The target is 2-keto-3-deoxygluconate permease from Streptococcus, possibly a single domain of it: MAVSHISFLTKDTDKPTDLIAAIGAIDWGAGQFLVKRLLSGNLDQNDVVIVLTTSNGDLMGFVALLKHDIADLSYEGPYLSTLYVVPSYRSQGLSRQLITLVEEAAQVRDYHEIYTITRHQGLYEKYGFTFLEDIKDQFGRDMRLLRKSLVD

Our starting design is a 70-residue minibinder: NPYGDRRKMTPEEVKEATDVFDEFMNAEGISPHIKELGALAFPVVLANGNKYFADIVVDFMKEEIRKAAQ

Predicted complex (target, then binder):
């Protein structure tokens, strides 16, 4: 099935009930934390959640652009956060599409760079992110901080 | 762990969450759109909700009840 709709959820968007419920139904802490932000309005002015759906409204995947991630870092952000593709739609280029969309959203907001915090090796590097440093998050987990420039 | 307690709810916790849901749905001053959001999210809490997601939805409903009472 092809992507039919792209939804952009911000702090000022009327909350699309079906999309929020679908994200929350995934048994994944990061996605459910994103639902918490959407329900409470705990989003920065430039924050956006980008959601891909089929023509029938079925969730295919999502990603967030967030000024602040869960780690206590001195970096100003913004962060590519909470990238997810529904298993049945994997291996169809949706991660690339979501990463492109979040980078474009950051560029429109006049951000010159974007960060991500991940345990993955190699995933974001193939999309032009470069390793910056190893970090500890607020809970002592070993994580990797990556960065991509959005300007030439 | 920034995502809290991922265990399943106990029967007592389910009852408490259901009582909040009933109060939420009966509260005057909560918009139909917000009631729809709770009505879509709460079955997820019951069917396969961990304690963490249950607390998110319950806290949302409690806050909306509180706002409607002001």
């Amino acid at each position: 099935m092809a992507v039919s709709h792209i939804s952009f959820l911000t702090k000022d968007t009327d909350k699309p009930t079906d999309l929020i419920a679908a994200i929350g139904a995934i048994d994944w802490g990061a996605g459910q934390f994103l639902v918490k932000r959407l329900l409470s309005g705990n989003l920065d002015q430039n924050d956006v959640v980008i959601v891909l759906t089929t023509s029938n409204g079925d969730l295919m995947g999502f990603v967030a652009l967030l000024k602040h991630d869960i780690a206590d870092l001195s970096y100003e952000g913004p962060y590519l956060s909470t990238l997810y593709v529904v298993p049945s739609y994997r291996s169809q280029g949706l991660s690339r599409q979501l990463i492109t969309l979040v980078e474009e959203a950051a560029q429109v907001r006049d951000y010159h760079e974007i960060y991500t915090i991940t345990r993955h090796q190699g995933l974001y590097e193939k999309y032009g992110f470069t390793f910056l440093e190893d970090i500890k998050d607020q809970f002592g987990r070993d994580m990797r901080l990556l960065r991509k420039s959005l300007v030439d | 762990n920034p995502y809290g307690d991922r265990r399943k709810m106990t029967p007592e916790e389910v009852k408490e969450a259901t009582d909040v849901f009933d109060e939420f749905m009966n509260a005057e001053g909560i918009s139909p759109h917000i009631k729809e959001l709770g009505a879509l999210a709460f079955p997820v809490v019951l069917a396969n909700g961990n304690k963490y997601f249950a607390d998110i939805v319950v806290d949302f409903m409690k806050e909306e009840i509180r706002k409607a009472a002001q």

The site is largely helical. The binder's second helix lies along target Thr17, Asp18, Ile20 and Ala25, while its third covers target Gly24, Gln32, Val35, Lys36 and Leu39. Its N-terminal loop reaches target Asp27, Phe33, Phe139 and Arg141.

Every structure and outcome here reflects a computed view of the interface, and none is a laboratory measurement. Each trial makes swaps in the best binder so far, which we call the parent, and is judged against it.

## Trial 1: Positions 2 and 48

We begin with Pro2 to Glu and Asn48 to Gln, which together are expected to help. Asn48 has no stable partner, but the longer Gln hydrogen-bonds to target Gln32 and the backbone of Gly24 and Ala25. Glu2 keeps target Phe139 and loses Arg141. Glutamine's reach is a plausible explanation, though neither swap is isolated. Both carry forward.

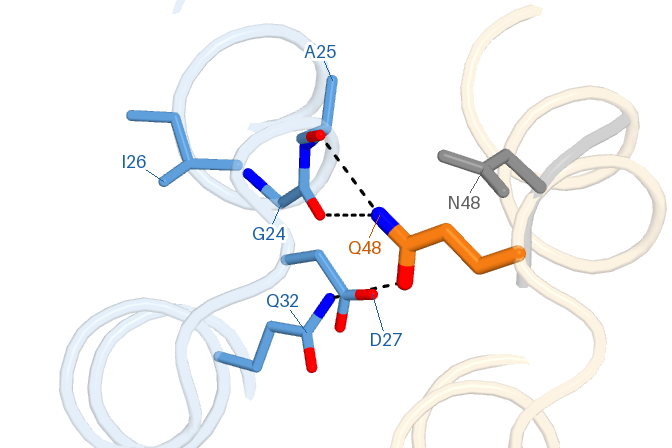
Asn48 to Gln near target Gly24, Ala25, Asp27 and Gln32, with the old side chain gray, the new one orange and the target's residues blue. Dashes in these pictures mark polar contacts in a single prediction; the text follows the consensus of the predictions, so the two can differ.

## Trial 2: Positions 2 and 37

Next come Glu2 to Leu and Leu37 to Ser, and the predicted effect is strongly negative. Leu37 nestles among target Lys15, Thr17, Ile20 and Leu39, whereas serine reaches only Thr17. Leu2 adds target Gln138, apparently poor compensation for that lost hydrophobic cover.

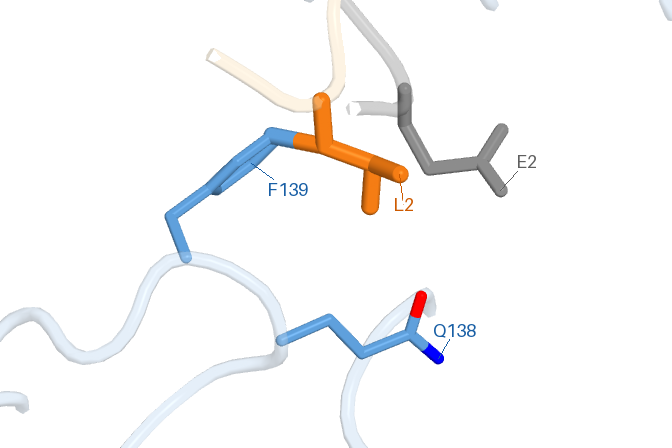
Glu2 to Leu beside target Gln138 and Phe139, with the old binder overlaid on the new pose.

## Trial 3: Positions 33 and 60

His33 to Phe with Phe60 to Tyr is predicted to diminish binding sharply. Phenylalanine at 33 still meets target Thr17 but cannot make histidine's hydrogen bond to the target's Lys15 backbone. Tyr60 keeps target Leu39, so the missing bond is the more visible suspect.

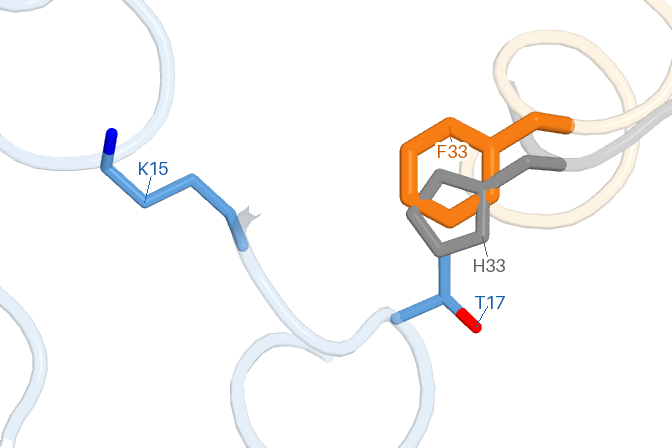
His33 to Phe beside target Lys15 and Thr17.

## Trial 4: Positions 1 and 6

Asn1 to His and Arg6 to Ile are expected to hurt badly. Arg6 forms a salt bridge with target Asp27 and a hydrogen bond with Gln32. Nonpolar isoleucine can do neither, which probably matters, and His1 merely grazes target Arg141.

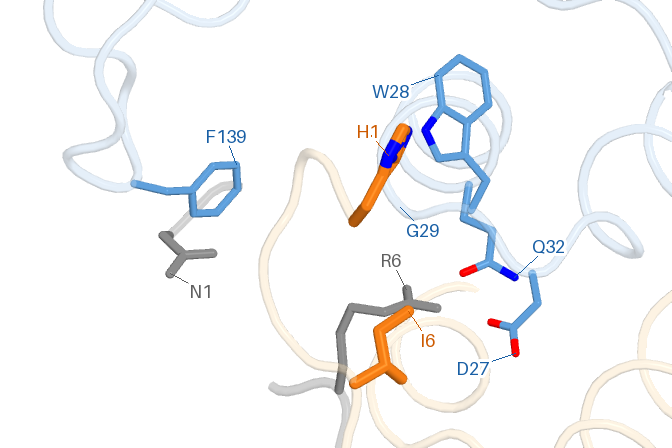
Arg6 to Ile and Asn1 to His, with target Asp27, Gln32 and Phe139.

## Trial 5: Positions 2, 53 and 60

Combining Glu2 to Asn, Phe53 to Tyr and Phe60 to Met is predicted to be highly deleterious. In the parent, Phe53 rests against target Gly24, Gln32 and Val35, and Phe60 against target Leu39. The variant cannot be placed reliably, so we have no new contacts to explain the result.

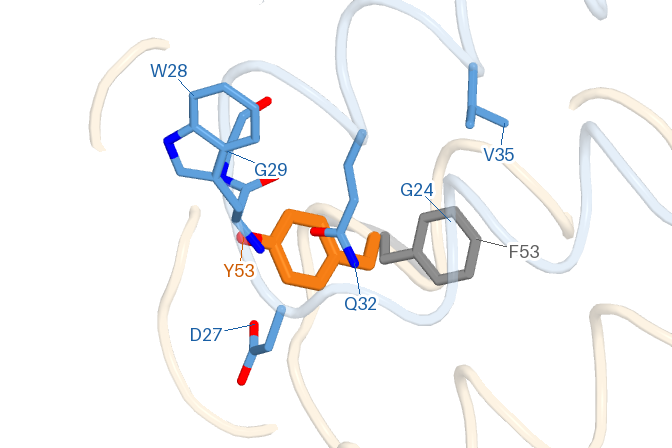
Phe53 to Tyr, overlaid on the parent's pose, near target Gly24, Gln32 and Val35.

## Trial 6: Positions 6, 33 and 44

For Arg6 to Gln, His33 to Asn and Val44 to Ser, the predicted effect is strongly negative. Ser44 keeps target Ala25, but the salt bridge to target Asp27 and the bond to the target's Lys15 backbone both disappear. Polarity alone seems insufficient at 6 and 33.

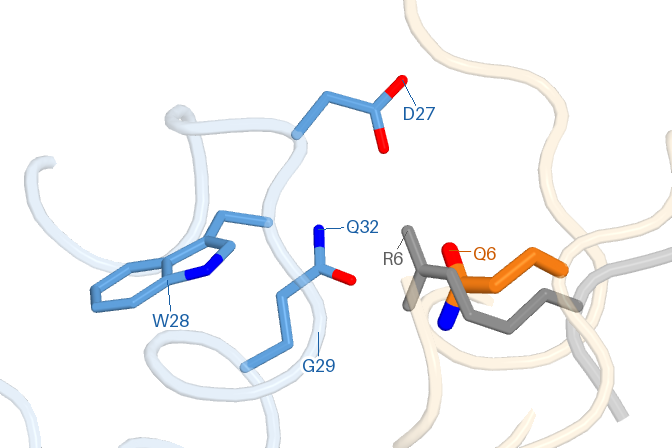
Arg6 to Gln near target Asp27, Gly29 and Gln32.

## Trial 7: Positions 2, 3 and 36

Glu2 to Gly, Tyr3 to Met and Glu36 to Arg are together predicted to be neutral. Glu36 sits near the like charge of target Asp18, and arginine turns that into a salt bridge. Meanwhile, Met3 keeps target Phe139 but gives up Gly29, Ala30, Phe33 and Ile70. Gain and loss may cancel, or both may be small.

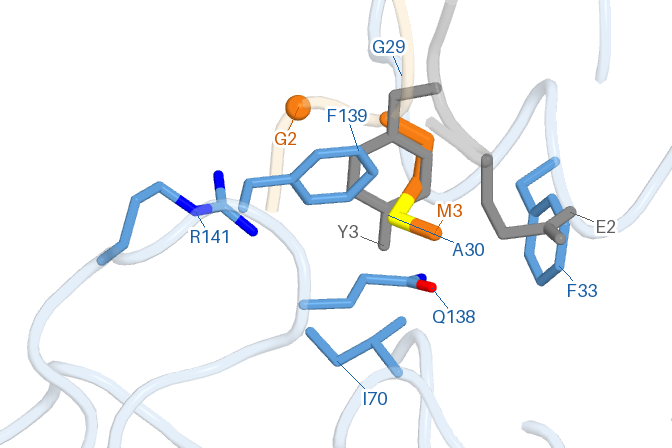
Tyr3 to Met and Glu2 to Gly, with target Gly29, Phe33, Ile70 and Phe139.

## Trial 8: Position 36

What about Glu36 to Lys alone? It is expected to make little difference. The like-charge pairing goes, but lysine only brushes target Thr17 and Asp18. Removing that repulsion is apparently not enough, and the parent stays.

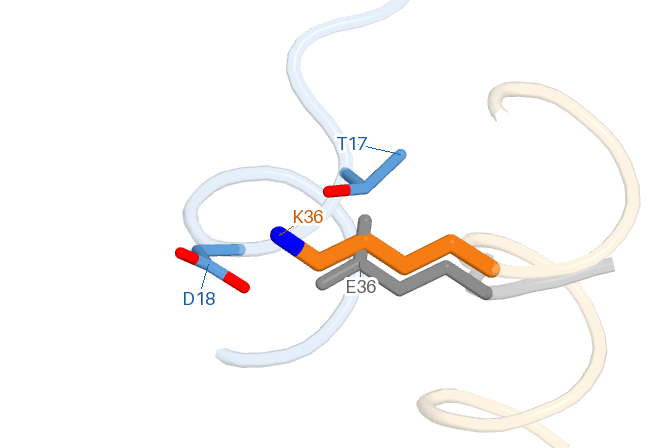
Glu36 to Lys beside target Thr17 and Asp18.

## Trial 9: Position 44

Val44 to Thr is predicted to boost binding. Valine leans on target Ala25, while threonine, similarly shaped but more polar, skims Gly24 and Ala25. Binder Gln48 even loses its bond to target Gly24, so the contacts do not explain the gain. Thr44 joins the parent.

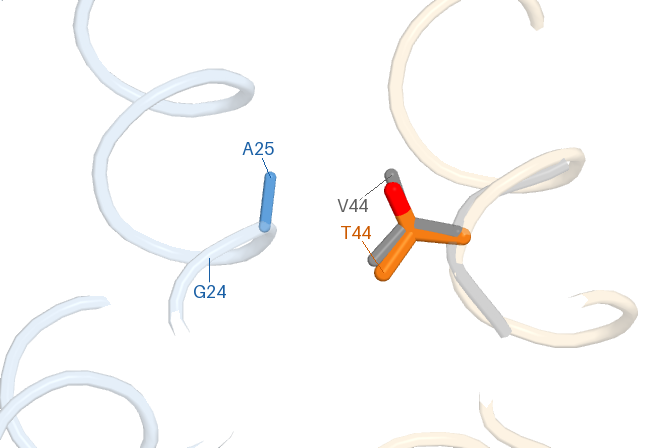
Val44 to Thr beside target Gly24 and Ala25.

## Trial 10: Positions 6, 36 and 41

Now take Arg6 to Lys, Glu36 to Lys and Ala41 to Leu: the predicted effect is positive. Where alanine hardly reaches target Ala21, Leu41 settles against both Ala21 and Leu39. Binder Lys36 forms a salt bridge with target Asp18, although Lys6 loses arginine's contacts in this model. The added packing and charge pairing may outweigh that loss. We keep all three.

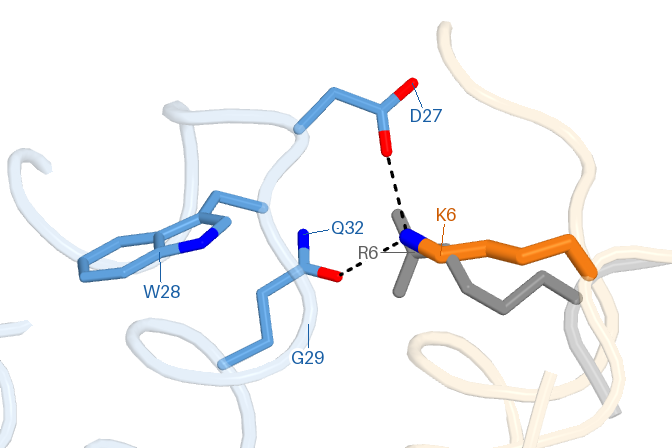
Arg6 to Lys near target Asp27 and Gln32.

## Trial 11: Positions 28 and 52

Glu28 to Pro with Tyr52 to Phe is predicted to be neutral. Position 28 has no lasting target contact either way. Phe52 retains target Gly29 and Gln32 and adds Phe33, without evident benefit to the pair.

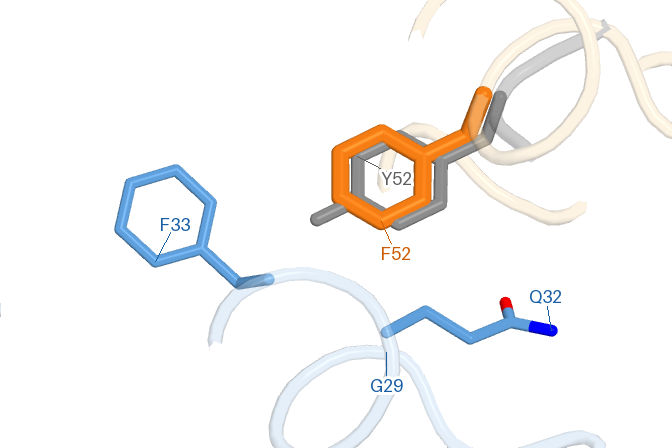
Tyr52 to Phe beside target Gly29, Gln32 and Phe33.

## Trial 12: Position 20

Val20 to Thr is expected neither to help nor to hurt. That fits its location in the binder's first helix, where neither side chain engages the target.

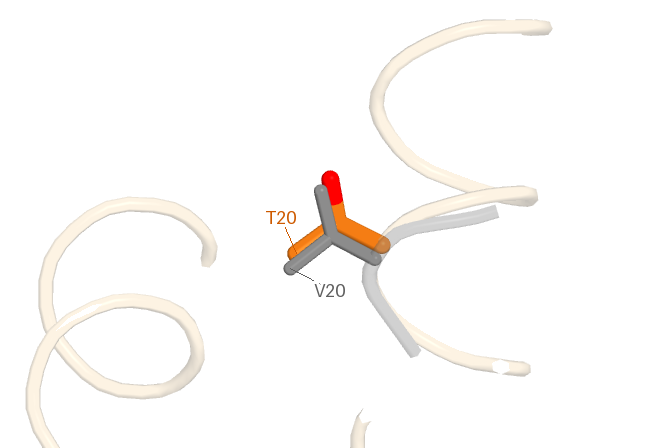
Val20 to Thr, with no target residue close enough to draw.

## Trial 13: Position 39

For Ala39 to Met, the predicted effect is negligible. Although this position lies in the binder's second helix, even the longer methionine finds no consistent partner on the target.

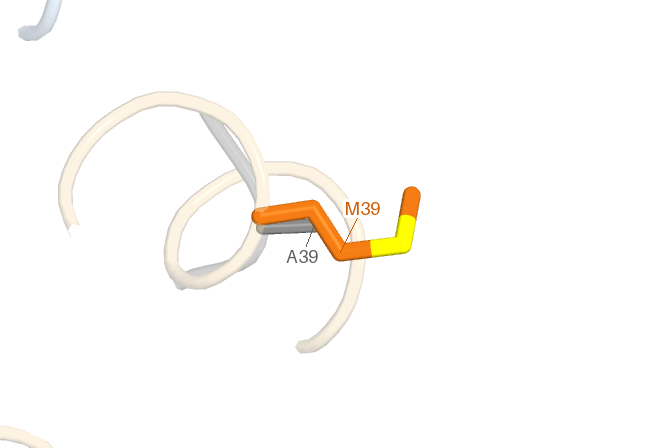
Ala39 to Met, with no target residue near enough to show.

## Trial 14: Positions 6 and 33

Lys6 to His and His33 to Leu are predicted to diminish binding. Leu33 stays against target Thr17 but forfeits the Lys15 backbone bond. His6 grazes target Gly29, and binder Asn50 gains a bond to target Asp27. Losing histidine's bond again accompanies a setback, though always alongside other swaps.

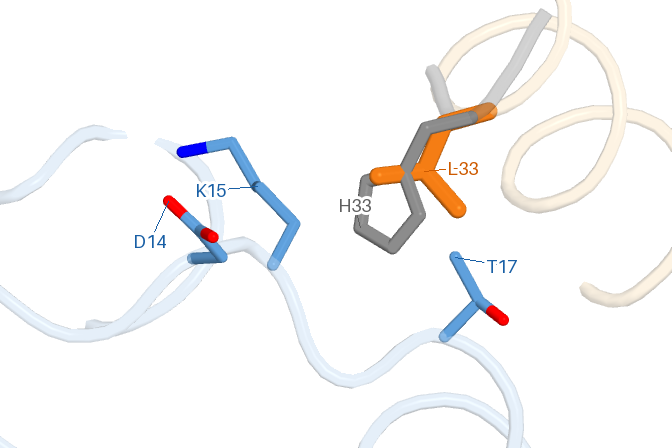
His33 to Leu near target Asp14, Lys15 and Thr17.

## Trial 15: Positions 3, 43 and 52

Tyr3 to Glu, Pro43 to Gln and Tyr52 to Phe are predicted to be beneficial, and all enter the parent. Glu3 abandons tyrosine's broad contacts, Phe52 trades target Gln32 for Phe33, and binder Asn50 bonds to target Asp27. Gln43 has no target partner, but removing a proline may steady the second helix. Since Phe52 is also part of a neutral pair in trial 11, the other swaps, or the combination, may matter more.

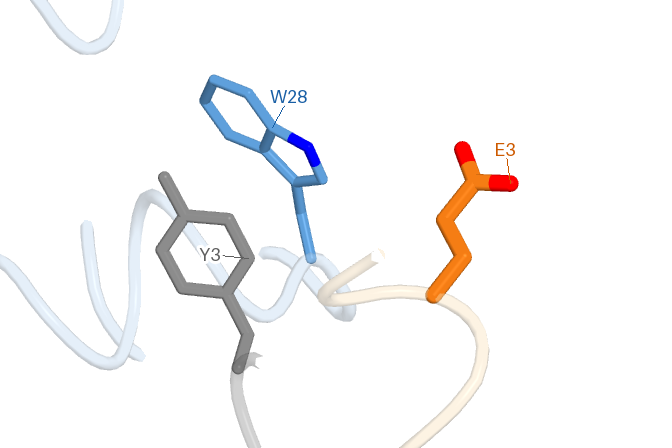
Tyr3 to Glu near target Trp28, with the old binder overlaid on the new pose.

## Trial 16: Positions 2, 52 and 53

Glu2 to Lys, Phe52 to Tyr and Phe53 to Gln are expected to hurt greatly. Gln53 gains a backbone bond to target Gly24 but leaves Val35, and Tyr52 shifts from target Gly29 and Phe33 to Gln32. Binder Gln48 and Asn50 also lose hydrogen bonds. A new polar contact seems a poor substitute for aromatic packing here.

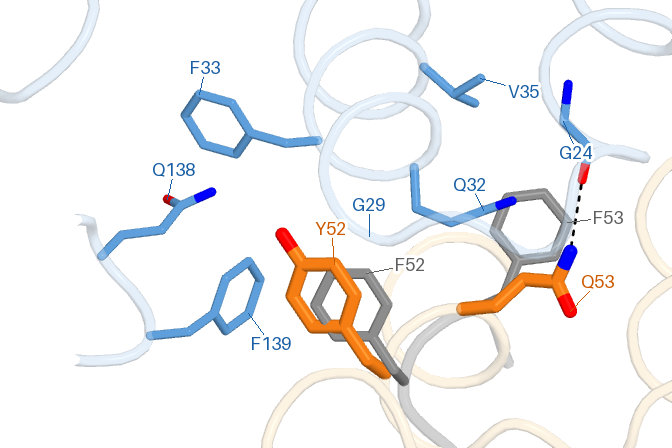
Phe52 to Tyr and Phe53 to Gln, with target Gly24, Gln32, Phe33 and Val35.

## Trial 17: Positions 40, 41 and 44

With Leu40 to Arg, Leu41 to Glu and Thr44 to Ser, the predicted effect is strongly negative. Arg40 pairs with target Asp18, but binder Lys36 loses that same partner. Glu41 leaves target Leu39 and puts a charge against hydrophobic Ile20, which is probably costly. Ser44 keeps threonine's light contacts.

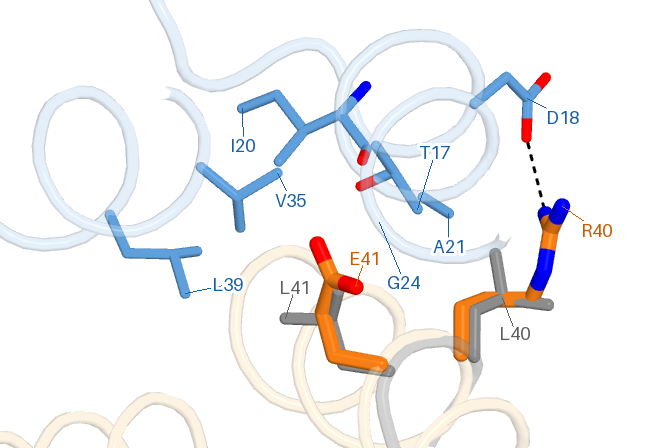
Leu41 to Glu and Leu40 to Arg, with target Asp18, Ile20, Ala21 and Leu39.

## Trial 18: Positions 2 and 44

Glu2 to Asp with Thr44 to Gly is predicted to be deleterious. Asp2 turns a glancing contact with target Arg141 into a salt bridge. However, Gly44 loses touch with target Gly24 and Ala25, as does binder Phe53 with target Val35. Flexible glycine may also loosen the helix.

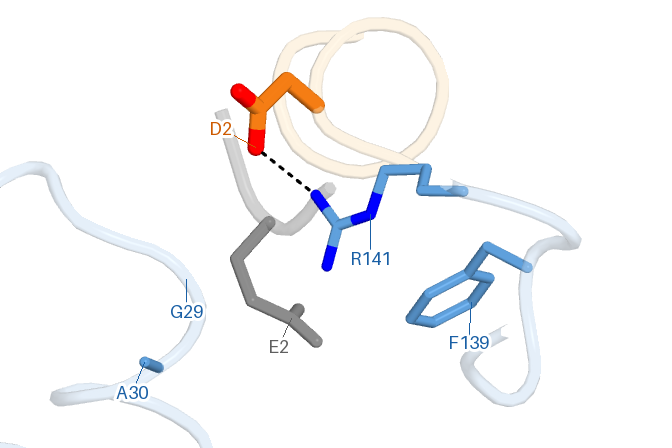
Glu2 to Asp near target Gly29, Phe139 and Arg141.

## Trial 19: Positions 6, 52 and 56

Lys6 to Tyr, Phe52 to Ser and Ile56 to Glu are predicted to diminish binding severely. In this parent, Lys6 does form a salt bridge with target Asp27, which tyrosine loses. Ser52 lets go of target Gly29 and Phe33, and Glu56 keeps target Lys36 but not Gln32. Any of these losses could contribute.

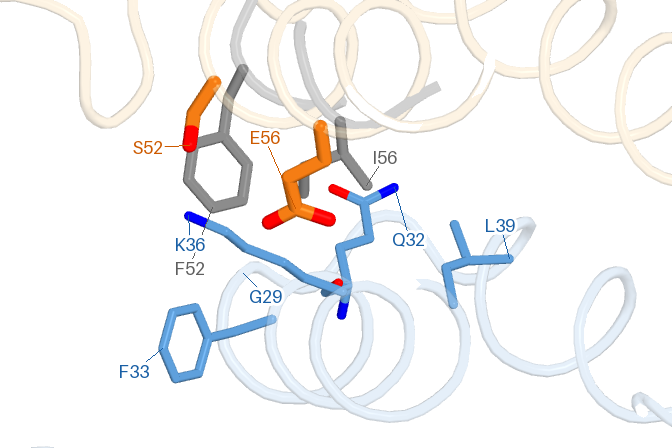
Ile56 to Glu and Phe52 to Ser, with target Gly29, Gln32, Phe33 and Lys36.

## What this target wants

The best design comes from trial 15 and is predicted to bind far better than the start: NEEGDKRKMTPEEVKEATDVFDEFMNAEGISPHIKKLGALLFQTVLAQGNKFFADIVVDFMKEEIRKAAQ

It carries Glu2, Glu3, Lys6, Lys36, Leu41, Gln43, Thr44, Gln48 and Phe52.

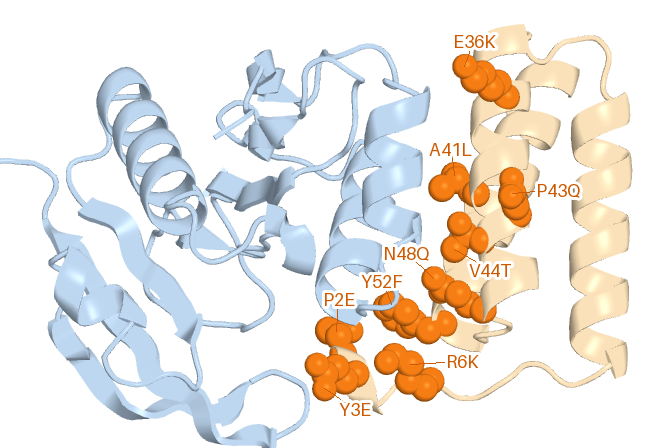
The final complex, with the target pale blue, the binder pale orange and side chains that differ from the start as orange spheres.

The predictions favor a hydrophobic center. Leucines at binder positions 37, 40 and 41 cover target Ile20, Ala21 and Leu39. On the binder's third helix, Phe52, Phe53, Ile56 and Phe60 continue that cover across target Gln32, Phe33, Val35 and Leu39.

Around this center, they favor well-matched polar groups: histidine at 33 for the target's Lys15 backbone, glutamine at 48 for its Ala25 backbone and Gln32, and positive charges at 6 and 36 for its Asp27 and Asp18, although the charge swap at 36 is neutral alone. Threonine at 44 is the only gain isolated by a single swap, so the other preferences remain inferences.

Finally, the predictions argue against making the center smaller or more polar, or giving up histidine at 33 or the charge at 6. A new salt bridge or hydrogen bond is no assurance of a better design when packing is lost along with it.